The target was a BLUF protein (sensors of blue light using FAD) from Erythrobacteraceae: MEQVLYSSIARKGLGSDEVFTIIQTASRLNPQRDITCFLIFRDGRFLQLVEGPGHELDRLIDDLLGDPRHHSLEVLERTQIDARSFPNWRMKRVSRSTGQSALDEIREGLSSNPSGEAVMDAIDEFLETTAA

The starting binder was a 77-residue minibinder: QSIEERIDEKTKEIISLMREIRRLSSSDAIEEALDELVEKYSEEDQKIKNPDEKLEALEFYAAIANELLKELEKALQ

This is the structural model for those sequences.
Amino acid sequence: MEQVLYSSIARKGLGSDEVFTIIQTASRLNPQRDITCFLIFRDGRFLQLVEGPGHELDRLIDDLLGDPRHHSLEVLERTQIDARSFPNWRMKRVSRSTGQSALDEIREGLSSNPSGEAVMDAIDEFLETTAA
Amino acid sequence: QSIEERIDEKTKEIISLMREIRRLSSSDAIEEALDELVEKYSEEDQKIKNPDEKLEALEFYAAIANELLKELEKALQ
């Protein structure tokens, strides 16, 4: 079981309608691939944490590298995990309007993972470097 | 019409409504309203257990998007 945190830069002009499309597709496909995840979209940038079997995450990353809705994909953290941090999130959209409550849930979920502090630090840095 | 086809139709309807809203207005308030709609839907979607619940949620959020569009169109007249 692996956990990957990655960031990317959204295509110019991408907005809430396309984010909705991404969420609908992921909500349908992720359970079939044994993937759980959350997505942050801020200031034209994506940050996503994905959890699942390593081979499914490899396939997802290959798909993402070819996806024209974003570019400059960067893997920030990749770790082995014994248990999922977010077992019930097929695709959770995190935004500024519920950001603190969702961030508390993310911090709680990561607290049991050996690499959770490093992952949370990367998330915090992303949030500090993007506009709300 | 199958439940899956109805889900697909309602999904496309929401996307079309959001695109039209964004075409009519580029204000920060409108973008924030649309972002909140997507977030609220996503929060509910994590709790959906079957296709009927999925369709009910999509119908609810389509209605919200449609009301926002109607209000925006009135304001622009």

The site combined a helical face of the target, including Ser16, Asp17, Phe20 and Gln24, with a loop running from Asn88 to Thr98. The binder met it mainly with its first two helices. Every structure and binding effect described here was computed, not measured. Each variant was compared with the baseline, the best design up to that point.

## Variant 1: positions 11 and 39

T11S/E39A left the ranking about level and was not kept. On helix 1, Ser11 preserved threonine's hydrogen bond to target Gln24. On helix 2, Ala39 gave up glutamate's hydrogen bonds to target Ser95, Ser97 and Thr98, which suggests they were dispensable here.

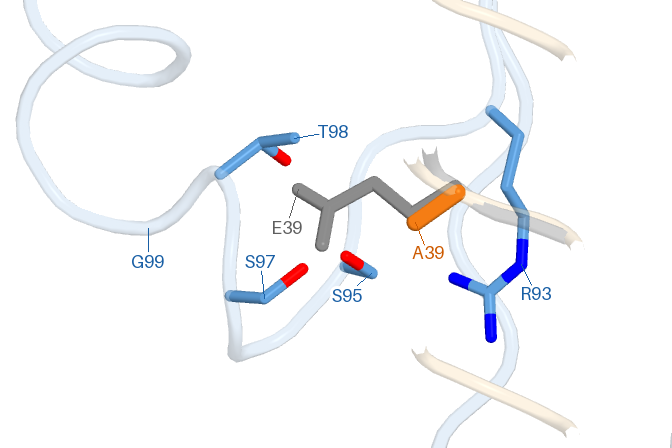
E39A near target Arg93, Ser95, Ser97 and Thr98, with the old side chain gray, the new one orange and target residues blue. Only one of the repeated predictions is pictured each time, with dashes for its possible hydrogen bonds; the text goes by what most predictions agree on, which may be fewer bonds.

## Variant 2: positions 18 and 38

With M18H/V38Y, the modelled interface deteriorated sharply. Binder Met18 and Val38 had both rested against target Phe20. His18 hydrogen-bonded to target Ser16 but left the ring, while Tyr38 kept it and reached Ile23, Gln24 and Arg93. Polar histidine and bulky tyrosine may suit this hydrophobic patch poorly, though their effects were not separated.

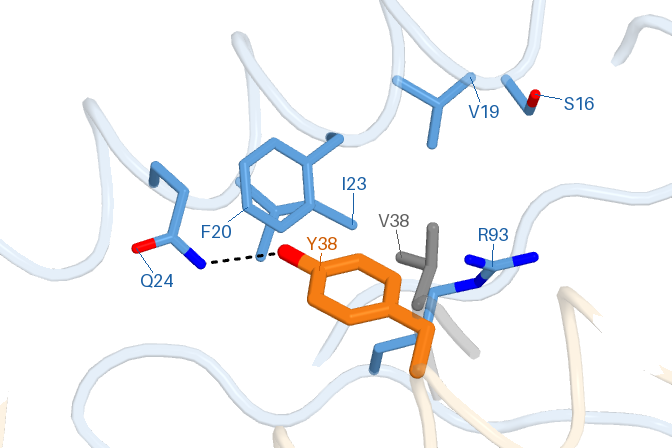
V38Y beside target Phe20, Ile23, Gln24 and Arg93.

## Variant 3: positions 34 and 43

L34N/E43D made little predicted difference, so the baseline stayed. Both helix 2 positions had only grazed the target. Asn34 now hydrogen-bonded to target Ser16 and Asp43 formed a salt bridge with target Lys92, but polar pairs at an interface's edge often gain little over contact with water.

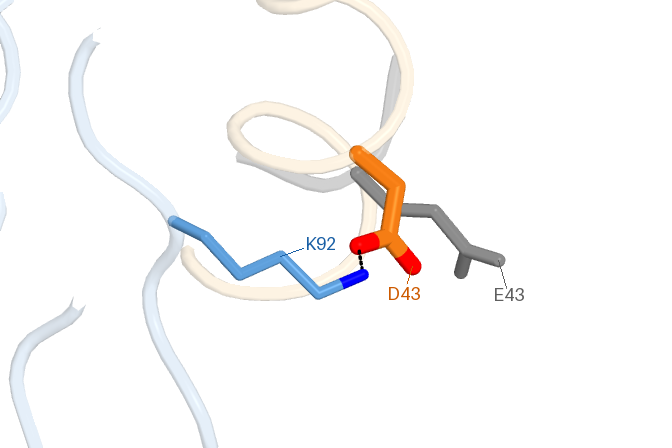
E43D and target Lys92.

## Variant 4: positions 34 and 45

L34Q/D45L ranked far lower. No reliable bound arrangement emerged, so the new contacts are unknown. Binder Asp45 had hydrogen-bonded to target Ser27 and, through backbone, to Arg90. Leucine's side chain cannot hydrogen-bond, a possible cause, although Gln34 cannot be excluded.

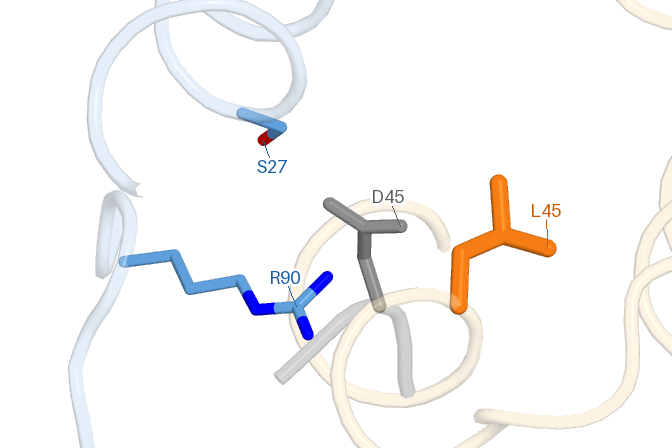
D45L near target Ser27 and Arg90.

## Variant 5: positions 19 and 46

R19N/Q46K was predicted to impair binding severely. Shortening binder Arg19 removed its salt bridge with target Asp17. Binder Gln46 had hydrogen-bonded to the backbone of target Arg90 and Met91; lysine lost those bonds and put a positive charge beside target Lys92. Either end of the site could have suffered.

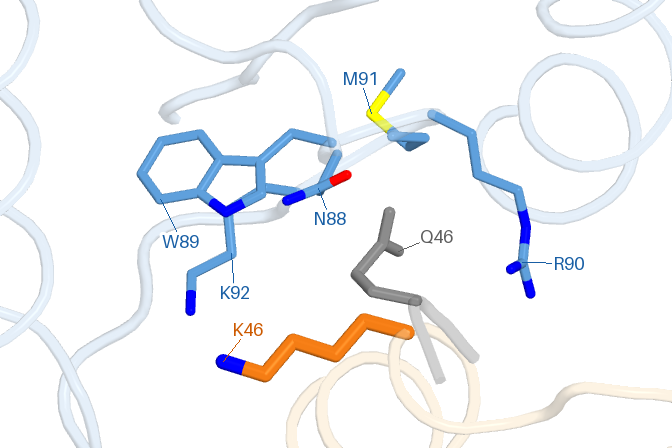
Q46K beside target Arg90, Met91 and Lys92.

## Variant 6: positions 34 and 38

L34Y/V38D fell far below the baseline. Tyr34, like leucine, hardly met target Ser16. Asp38 traded valine's packing against target Ser16 and Phe20 for a salt bridge with Arg93, and binder Tyr41 also left Phe20. The charge pair probably could not repay the lost hydrophobic contact.

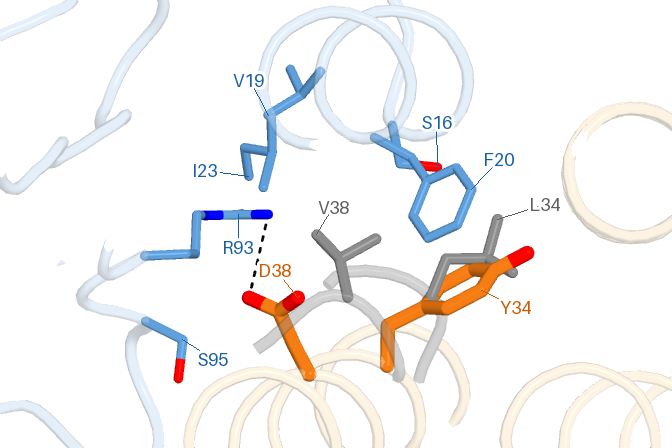
V38D and L34Y near target Ser16, Phe20 and Arg93.

## Variant 7: positions 42 and 54

S42N/K54R improved the modelled interface and became the baseline. On helix 2, Asn42 kept serine's hydrogen bonds to the backbone of target Met91 and Arg93 and added packing against Lys92. On helix 3, Arg54 gave up lysine's bond to target Gln24 and approached the like-charged Arg90. Asparagine's fit to the loop looks the likelier benefit, but neither replacement was tested alone.

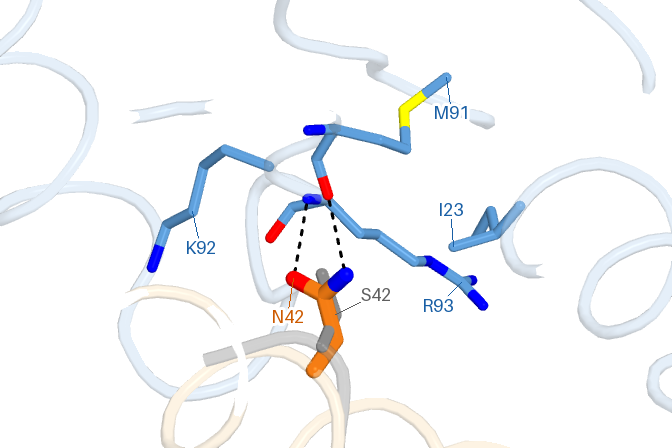
S42N beside target Met91, Lys92 and Arg93.

## Variant 8: positions 42 and 43

N42M/E43D ranked much lower than the new baseline. Met42 packed against target Phe20 and Ile23, abandoning the hydrogen bonds to the loop backbone. Asp43 again paired with target Lys92. Since variant 3 had tolerated that replacement, suspicion falls on methionine.

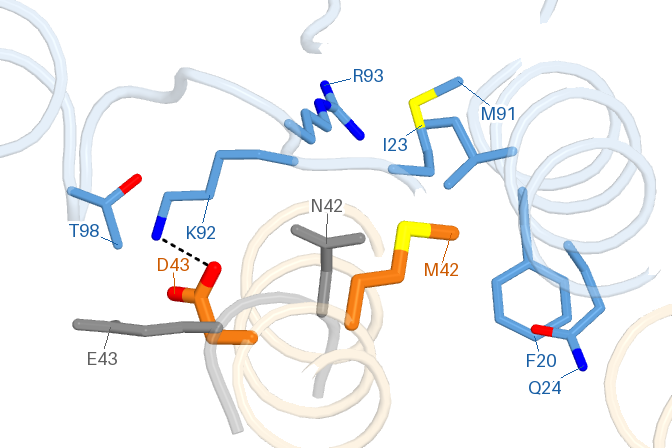
N42M and E43D with target Phe20, Ile23 and Met91 to Arg93.

## Variant 9: positions 31 and 65

The ranking scarcely moved with E31D/A65T, and neither replacement was retained. On helix 2, Glu31 had hydrogen-bonded to target Ser16; the shorter aspartate also bonded to its backbone and packed against it. Binder position 65 made no lasting target contact either way.

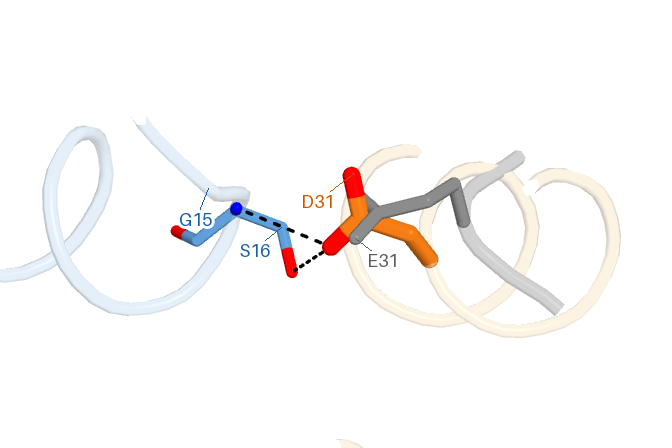
E31D beside target Gly15 and Ser16.

## Variant 10: positions 14 and 35

I14N/D35Y brought a large predicted loss in binding. Asn14 still touched target Phe20, but with a polar amide in place of isoleucine's hydrocarbon. Tyr35 contacted target Ser16 and Val19, giving up aspartate's salt bridge with Arg93. Both chemical changes could have contributed.

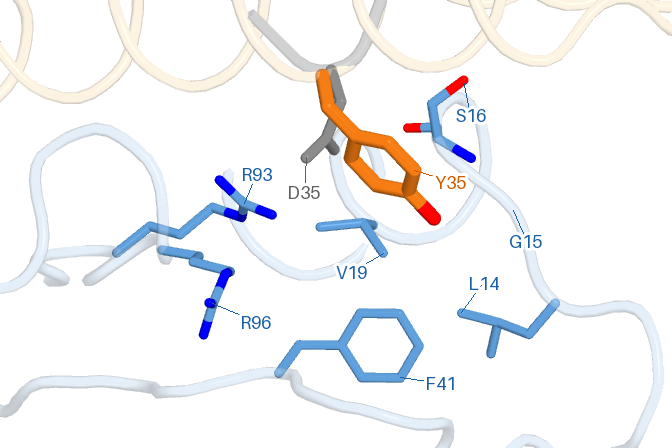
D35Y among target Ser16, Val19, Arg93 and Arg96.

## Variant 11: positions 11 and 19

The modelled interface deteriorated badly with T11N/R19N. Asn11 exchanged packing against target Gln24 for a hydrogen bond, and Asn19 offered target Asp17 a hydrogen bond instead of a salt bridge. Together with variant 5, this suggests that Asp17 favors a long, positive partner there.

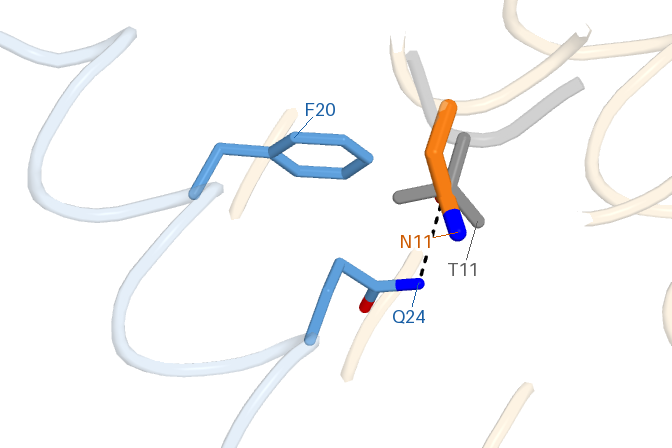
T11N near target Phe20 and Gln24.

## Variant 12: positions 48 and 58

I48V/L58F ranked far lower. Val48, in a binder loop, brushed target Arg90 much as isoleucine had, while Phe58 on helix 3 made a new contact with target Gln24. These contacts do not explain the drop; disturbed packing within the binder is one possibility.

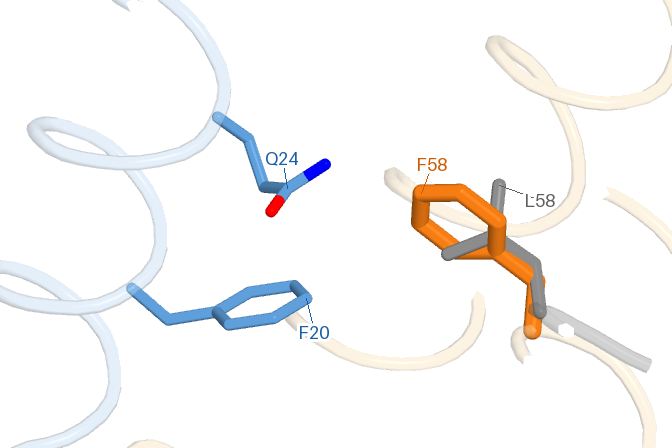
L58F near target Phe20 and Gln24.

## Variant 13: positions 31 and 35

E31Y/D35E was predicted to impair binding. Tyr31 maintained a hydrogen bond to target Ser16. Glu35 also bonded to Ser16, but lacked aspartate's salt bridge with target Arg93, hinting that length matters here as well as charge.

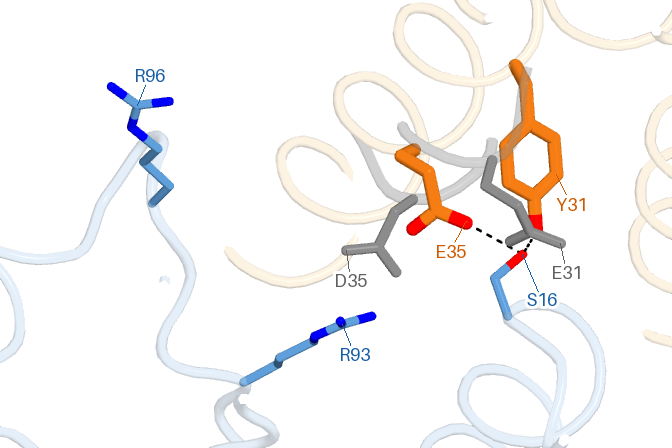
D35E and E31Y with target Ser16, Arg93 and Arg96.

## Variant 14: positions 18 and 42

M18T/N42E ranked far below the baseline, and the complex could not be modelled with confidence. Threonine has less reach than Met18, which had spanned target Ser16, Asp17 and Phe20. Charged glutamate, unlike Asn42, cannot donate a side-chain hydrogen bond to the target's backbone. Either could be responsible.

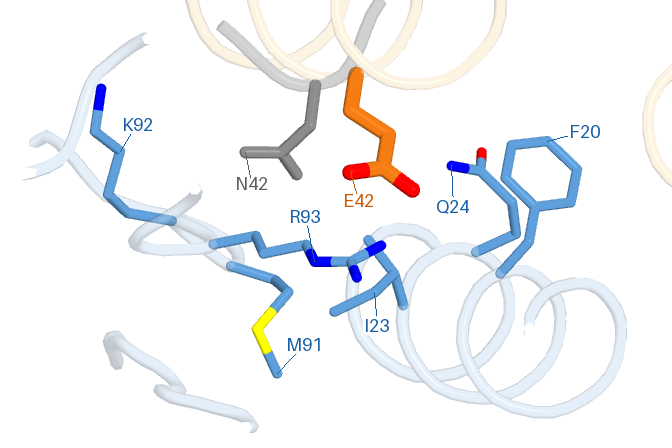
N42E near target Phe20, Met91, Lys92 and Arg93.

## Variant 15: positions 34 and 35

With L34M/D35K, the modelled interface deteriorated. Neither new side chain held a contact with the target, and binder Tyr41 lost its packing against target Phe20. Reversing the charge at position 35 removed the salt bridge to target Arg93, a loss shared by every replacement tried there.

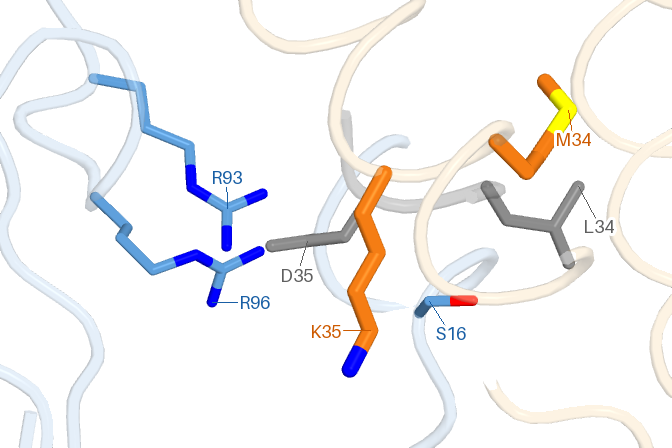
D35K and L34M near target Ser16, Arg93 and Arg96.

## Variant 16: positions 8 and 31

D8L/E31D was predicted to improve binding and was carried forward. On helix 1, Asp8 had made no stable target contact, whereas Leu8 packed against target Arg28, whose long side chain offers some nonpolar surface. Asp31 engaged target Ser16 as in variant 9. That variant's level result points toward leucine, although D8L was never tried alone.

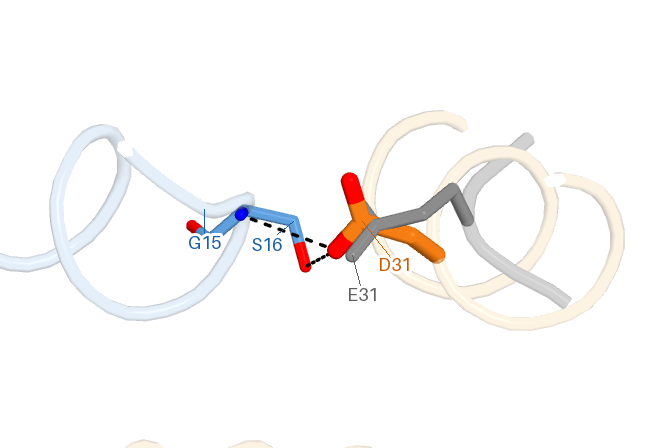
E31D with target Gly15 and Ser16.

## What the target wants

The best design, with a confidently predicted interface, carried D8L/E31D/S42N/K54R: QSIEERILEKTKEIISLMREIRRLSSSDAIDEALDELVEKYNEEDQKIKNPDERLEALEFYAAIANELLKELEKALQ

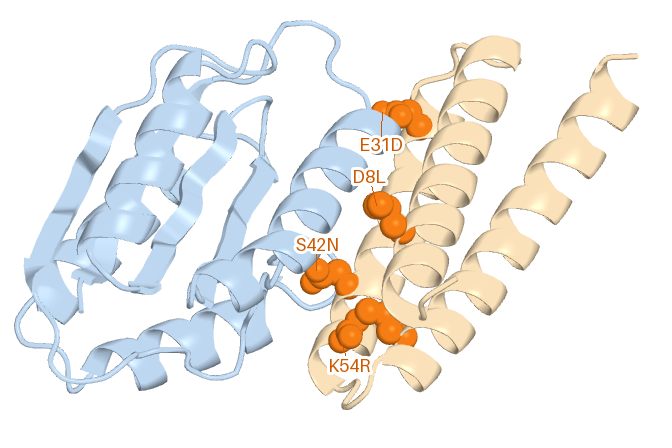
The final complex, with the target pale blue, the binder pale orange and side chains that differ from the start as orange spheres.

The predictions favor a hydrophobic cradle for target Phe20, built from binder Ile14, Ile15, Met18, Val38 and Tyr41, with Leu8 extending helix 1's contact to target Arg28. Around it they favor matched charges: binder Arg19 and Arg22 facing target Asp17, and the short, acidic Asp35 facing target Arg93 and Arg96. Along the target's loop, they favor neutral amides at binder positions 42 and 46 to hydrogen-bond with the backbone, and Asp45 beside target Arg90.

Because replacements came in pairs, these preferences are inferences. Binder positions 11, 31, 34, 39 and 43 each tolerated some change. The predictions argue against polar replacements in the cradle, extra bulk at position 38, shortening Arg19, and giving up the salt bridge at 35 or the backbone bonds at 42 for new contacts elsewhere.